# Design review: a nanobody against a bacterial four-helix bundle

The target is a bacterial four-helix bundle protein. Its binding site spans two helical stretches and the loop between them, with both charged and hydrophobic side chains.

Target sequence: MKNFIHKKLVSERWFKLRFCEQMANIGAEIGRAINWRKRKNYEYSAKAVERALELLYLTIEDSKNRKHLKELTRLRELLIDYFYFDNVYGSSDEFWEKYFFAFNYAARNN

Starting nanobody (VHH): DVQLQASGGGSVQAGGSLRLSCVASQNNFDFGLAGWYRQVPGSQRERVALILYGVTDYAGSVEGRFTISRDNAKNSIYLQMNNLKPEDSAVYYCRALDGGDYWGQGTQVTVSS

Numbering is sequential along each chain and follows no antibody scheme. One target helix presents Lys70, Glu71, Arg74, Leu75, Glu77 and Leu78, the loop contributes Val88 through Ser92, and the next helix presents Phe95, Trp96, Lys98 and Tyr99. All mutations are in the binder, and the starting nanobody is the first working design.

The structures are models, and every effect on binding reflects a computed interface score rather than an experiment.

## Trial 1: Leu52 to Val

Binder Leu52, in CDR2, rests against target Phe95, Trp96 and Tyr99. Shortening it to Val is predicted to diminish binding. No reliable pose emerges, but valine may be too short to fill this aromatic patch.

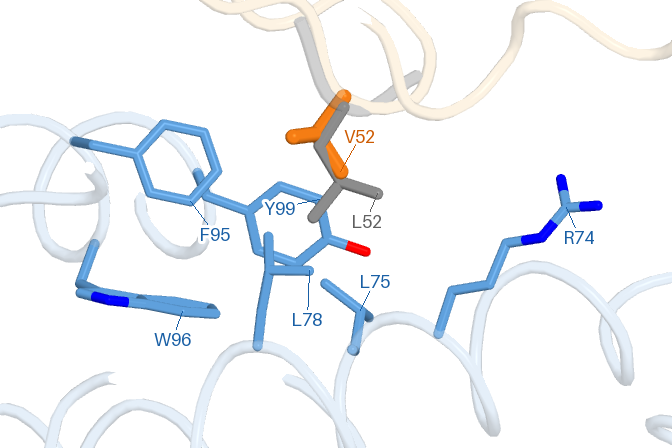
Leu52 to Val near target Phe95, Trp96 and Tyr99, with the old side chain gray, the new one orange and target residues blue. Dashes in these pictures mark polar contacts in a single prediction; the discussion ignores those that don't recur across predictions.

## Trial 2: Leu97 to Ser

In CDR3, Leu97 touches target Glu77 and hydrogen-bonds through its backbone to target Arg74. The Ser variant is inferior by the score. Its placement is uncertain, though serine may give up packing without offering anything in return.

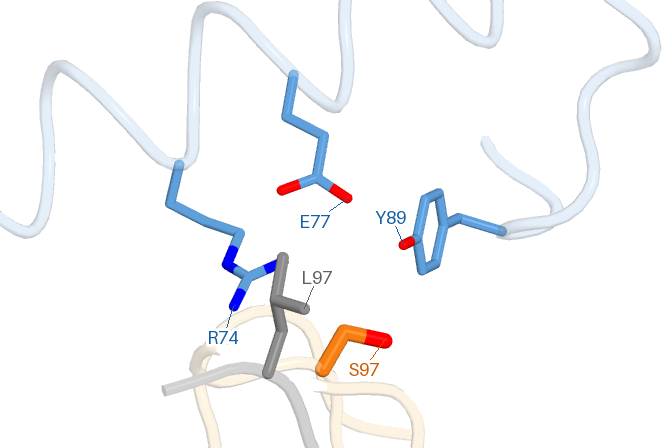
Leu97 to Ser beside target Arg74, Glu77 and Tyr89.

## Trial 3: Asp57 to Phe

Asp57 of CDR2 hydrogen-bonds to target Ser92 and lies against target Phe95. Phe here is predicted to destabilize the complex greatly. The new contacts are unresolved; a bulky ring that cannot hydrogen-bond probably suits this polar loop edge poorly.

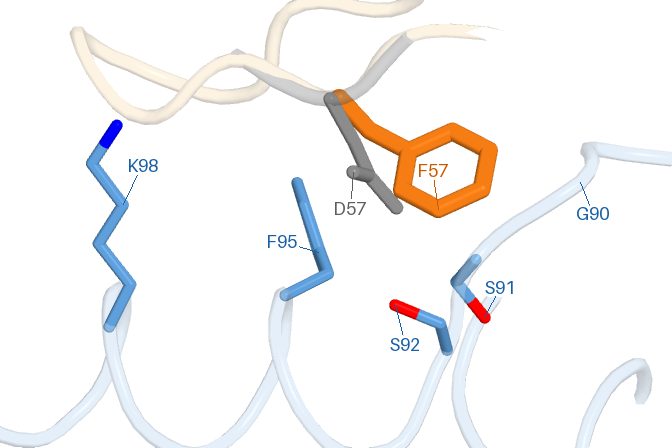
Asp57 to Phe near target Ser92, Phe95 and Lys98.

## Trial 4: Asp30 to Asn

Asp30, in CDR1, engages target Arg74 through a salt bridge, packing and a backbone hydrogen bond. The mutation to Asn is predicted to diminish binding sharply. Although the variant cannot be placed confidently, Asn is nearly the same size as Asp, which points to the lost negative charge.

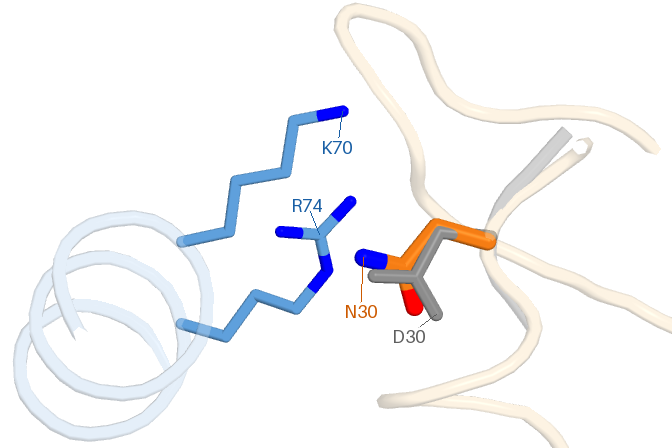
Asp30 to Asn with target Lys70 and Arg74.

## Trial 5: Asp57 to Met, Arg95 to Trp, Leu97 to Asp

Binder Asp57 contacts target Ser92 and Phe95. In CDR3, Arg95 leans on target Tyr89, and Leu97 meets target Arg74 and Glu77. The combination is inferior by the score and gives no dependable pose. The new Asp97 might repel target Glu77, but the three effects cannot be separated.

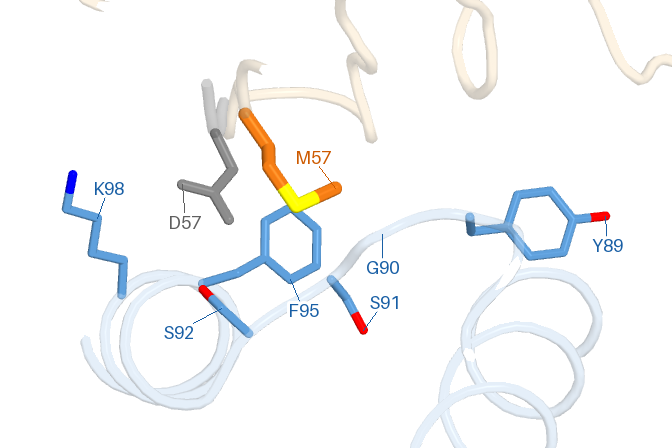
Asp57 to Met near target Ser92, Phe95 and Lys98.

## Trial 6: Val55 to Met

Val55 of CDR2 sits against target Phe95, Lys98 and Tyr99. Met is predicted to destabilize the complex. With no trustworthy pose to inspect, one possibility is that the longer side chain crowds a spot suited to a compact one.

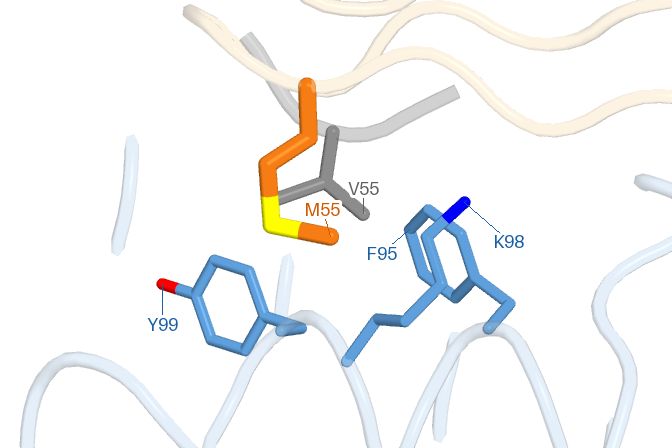
Val55 to Met among target Phe95, Lys98 and Tyr99.

## Trial 7: Asp30 to Ser, Gly32 to Pro, Leu50 to Val

In CDR1, Asp30 forms a salt bridge with target Arg74, which Gly32 only grazes. Leu50 of CDR2 touches target Ser91 and Phe95. This variant is far inferior by the score, and its pose is uncertain. Losing the Asp30 charge could suffice, as trial 4 suggests, though proline may also distort the loop.

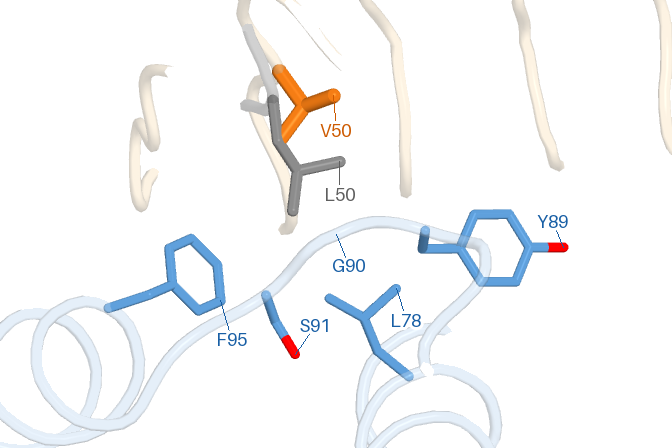
Leu50 to Val, with the variant laid onto the earlier design's pose, near target Ser91 and Phe95.

## Trial 8: Gly32 to Tyr, Thr56 to Asp, Asp98 to Tyr

Binder Gly32 lies at the edge of target Arg74, and the backbone of CDR2 Thr56 bonds to target Lys98. Asp98 of CDR3 forms salt bridges with target Lys70 and Arg74. Together the mutations are predicted to diminish binding greatly. No clear pose results; lost charge pairing and the bulk of two new rings are both plausible causes.

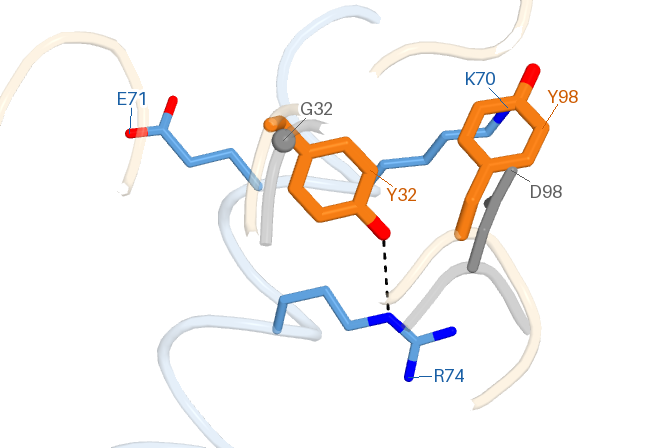
Asp98 to Tyr and Gly32 to Tyr near target Lys70, Glu71 and Arg74.

## Trial 9: Arg95 to Ile

Binder Arg95 lies against Tyr89 in the target loop. Ile is predicted to destabilize the complex severely, and the new contacts cannot be assigned. Isoleucine may lack the reach to meet the ring, although one packing contact hardly explains so large an effect.

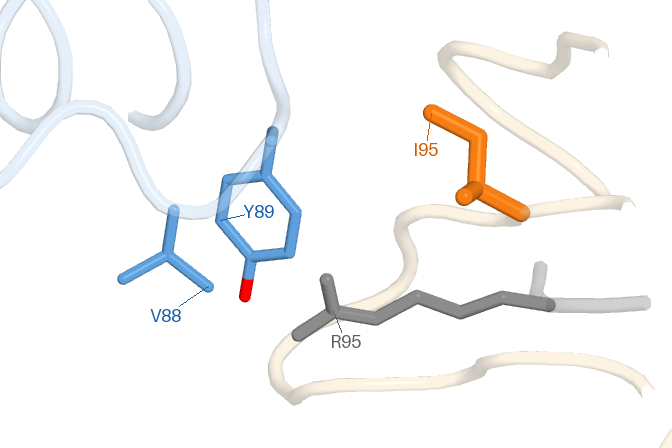
Arg95 to Ile beside target Val88 and Tyr89.

## Trial 10: Leu33 to Trp

Leu33, in CDR1, packs against target Arg74 and Leu78. Trp is predicted to boost binding and enters the working design. It touches target Leu78 and Tyr89, so the broad indole probably helps by spanning helix and loop. Binder Leu52 also gains contact with target Leu78, while binder Leu50 loses its packing against target Ser91 and Phe95.

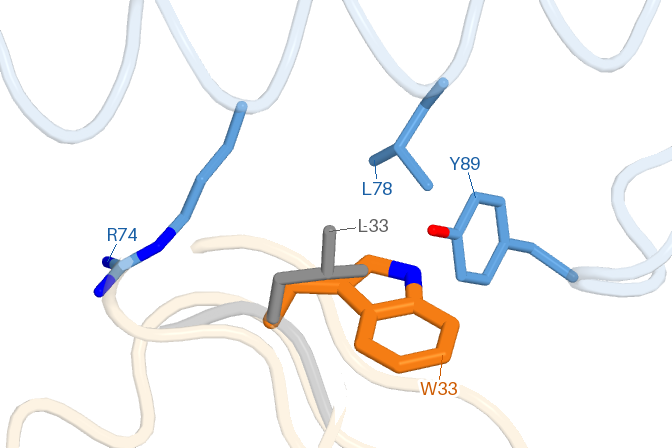
Leu33 to Trp with target Arg74, Leu78 and Tyr89.

## Trial 11: Gly32 to Trp

Binder Gly32, next to the new Trp33, makes only glancing contact with target Arg74. A second Trp here is far inferior by the score. The ring reaches target Arg74 and Leu78, but binder Asp30 loses its backbone bond and packing with that arginine, and binder Leu52 loses target Trp96. The added bulk seems to displace more valuable contacts.

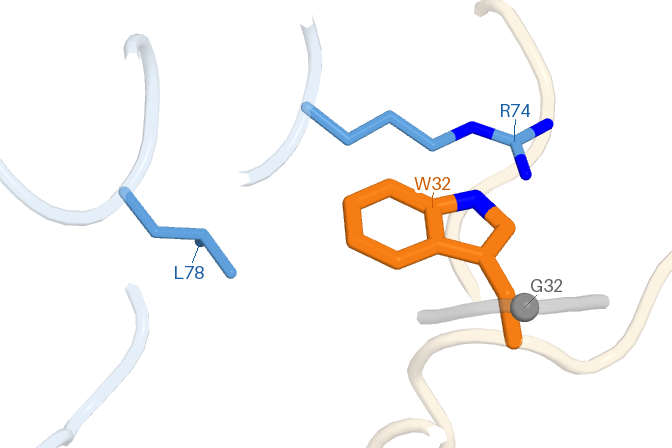
Gly32 to Trp beside target Arg74 and Leu78.

## Trial 12: Leu52 to Gly

Binder Leu52 now touches target Leu78, Phe95, Trp96 and Tyr99. Removing its side chain is predicted to diminish binding steeply. Gly52 holds no steady contact, binder Trp33 picks up target Glu71, Arg74 and Leu75, and binder Asp30 loses its hold on Arg74. The leucine therefore appears both to fill the hydrophobic patch and to keep CDR1 in position.

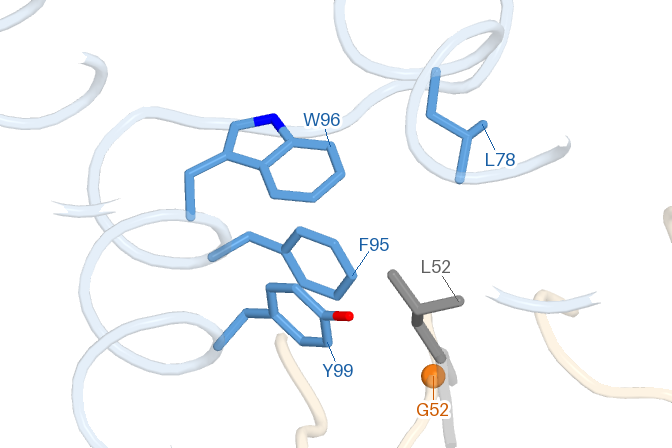
Leu52 to Gly with target Leu78, Phe95, Trp96 and Tyr99.

## Trial 13: Gly32 to Phe, Tyr53 to Trp, Leu97 to Ile

Binder Gly32 skims target Arg74, while Tyr53 of CDR2 hydrogen-bonds to that arginine and packs against it and target Glu71. Binder Leu97 keeps its backbone bond to Arg74 and now touches target Tyr89. The set is predicted to destabilize the complex greatly, with no reliable pose. Bulk at position 32 is a suspect after trial 11, but it is not isolated here.

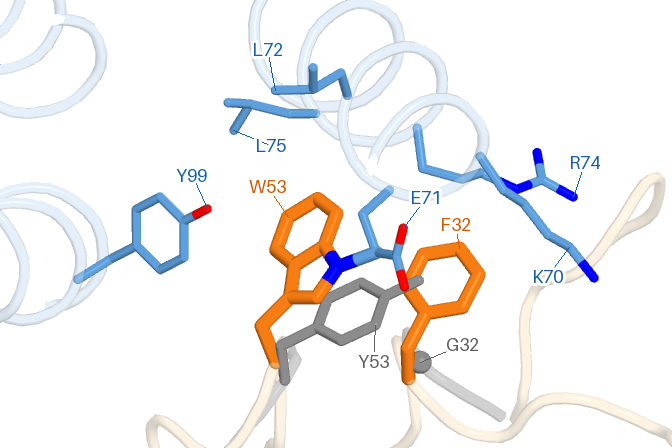
Tyr53 to Trp and Gly32 to Phe near target Glu71, Arg74 and Leu75.

## Trial 14: Asp98 to Tyr

Binder Asp98 pairs with target Lys70 and Arg74. On its own, the mutation to Tyr is far inferior by the score. The pose is unresolved, but a neutral ring cannot keep either salt bridge, a likely cause that may also have contributed in trial 8.

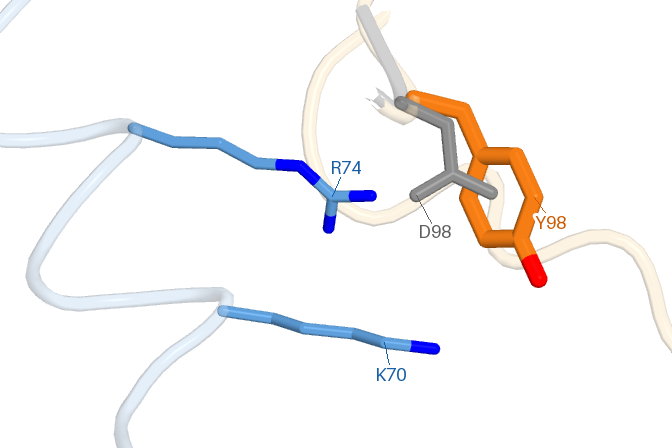
Asp98 to Tyr beside target Lys70 and Arg74.

## Trial 15: Val55 to Thr

Binder Val55 contacts target Phe95, Lys98 and Tyr99. Thr is predicted to stabilize the complex and joins Trp33 in the working design. It keeps the same neighbors, and binder Tyr53 gains a hydrogen bond to the backbone of target Glu71. Unlike Met, Thr preserves valine's compact branched shape, so the benefit may come from a subtle settling of CDR2.

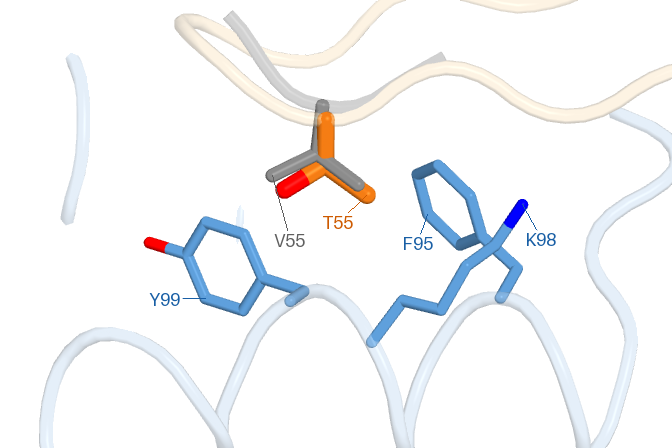
Val55 to Thr among target Phe95, Lys98 and Tyr99.

## Trial 16: Asp57 to Glu

Binder Asp57 now forms a salt bridge with target Lys98, besides contacting target Ser92 and Phe95. Glu is predicted to diminish binding. It keeps the latter contacts but loses the salt bridge and approaches target Glu94, while binder Asp30 gains packing against target Lys70. The extra methylene probably carries the carboxylate away from its partner and toward a like charge.

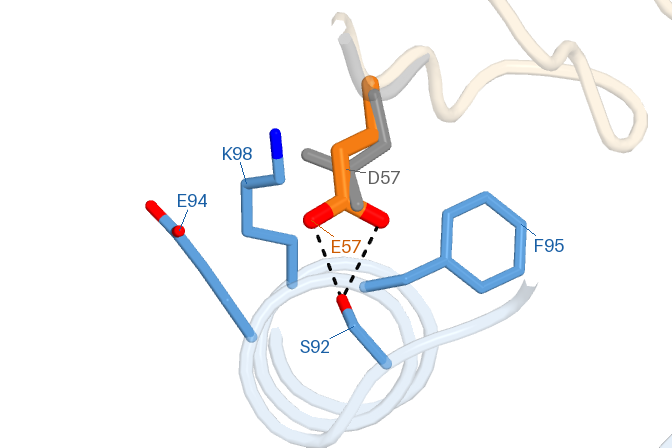
Asp57 to Glu with target Ser92, Glu94, Phe95 and Lys98.

## Trial 17: Thr56 to Ile, Leu97 to Asn, Asp101 to Asn

The backbones of binder Thr56 and Leu97 bond to target Lys98 and Arg74, respectively. Leu97 also rests on target Tyr89, which Asp101 of CDR3 scarcely reaches. The variant is superior by the score, and all three mutations enter the working design.

Both backbone bonds persist, and Asn101 hydrogen-bonds to target Glu77 and Tyr89 while packing against the latter. Binder Trp33 adds contacts with target Arg74 and Glu77, and framework Tyr37 gains packing against Tyr89. In exchange, binder Asp30, Leu52 and position 97 lose packing with target Arg74, Leu78 and Tyr89, respectively, and binder Arg95 loses a hydrogen bond to the backbone of target Val88. Swapping an acid for an amide near Glu77 plausibly helps, but no single mutation can be credited.

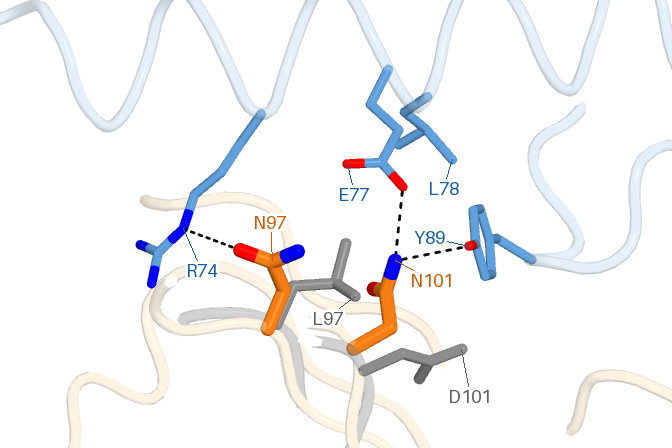
Leu97 to Asn and Asp101 to Asn near target Arg74, Glu77 and Tyr89.

## Trial 18: Trp33 to Tyr, Leu52 to Trp, Arg95 to Phe

Binder Trp33 covers target Arg74, Glu77, Leu78 and Tyr89. Binder Leu52 meets target Leu75, Phe95, Trp96 and Tyr99, and binder Arg95 leans on Tyr89. Replacing all three is predicted to destabilize the complex greatly. No credible pose emerges; Trp may overfill the space at position 52, but either other mutation could also be responsible.

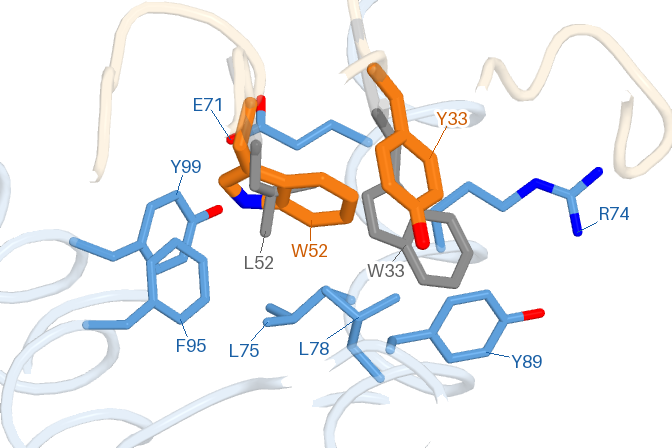
Leu52 to Trp and Trp33 to Tyr near target Arg74, Leu78, Tyr89, Phe95 and Tyr99.

## The final design

The best design is that of trial 17, carrying Leu33 to Trp, Val55 to Thr, Thr56 to Ile, Leu97 to Asn and Asp101 to Asn. It is far superior to the start by the score, and its interface is modelled with confidence.

Final sequence: DVQLQASGGGSVQAGGSLRLSCVASQNNFDFGWAGWYRQVPGSQRERVALILYGTIDYAGSVEGRFTISRDNAKNSIYLQMNNLKPEDSAVYYCRANDGGNYWGQGTQVTVSS

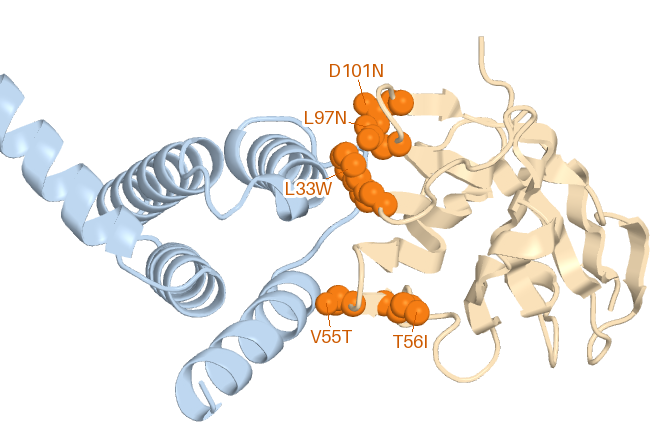
The whole final complex, with the target pale blue, the binder pale orange and side chains that differ from the start as orange spheres.

## What this target wants from a binder

The predictions favor acidic side chains facing target Lys70 and Arg74, supplied by binder Asp30 and Asp98. They also prefer the short Asp at binder position 57, where it pairs with target Lys98 and stays clear of target Glu94.

For the hydrophobic surface, they favor Trp at binder position 33, spanning target Leu78 and Tyr89, and Leu at 52 against target Phe95, Trp96 and Tyr99, with a compact Thr beside it at 55. Around target Tyr89, they favor keeping binder Arg95. Binder Asn101 offers neutral hydrogen bonding there, though it is supported only as a set with Ile56 and Asn97. Binder Tyr37, Arg47 and Tyr53 also supply modelled hydrogen bonds, but none is tested alone.

In the binder, the predictions argue against neutralizing Asp30 or Asp98, shortening Leu52 or Arg95, lengthening the side chains at 55 or 57, and adding bulk at Gly32, where new contacts can cost established ones.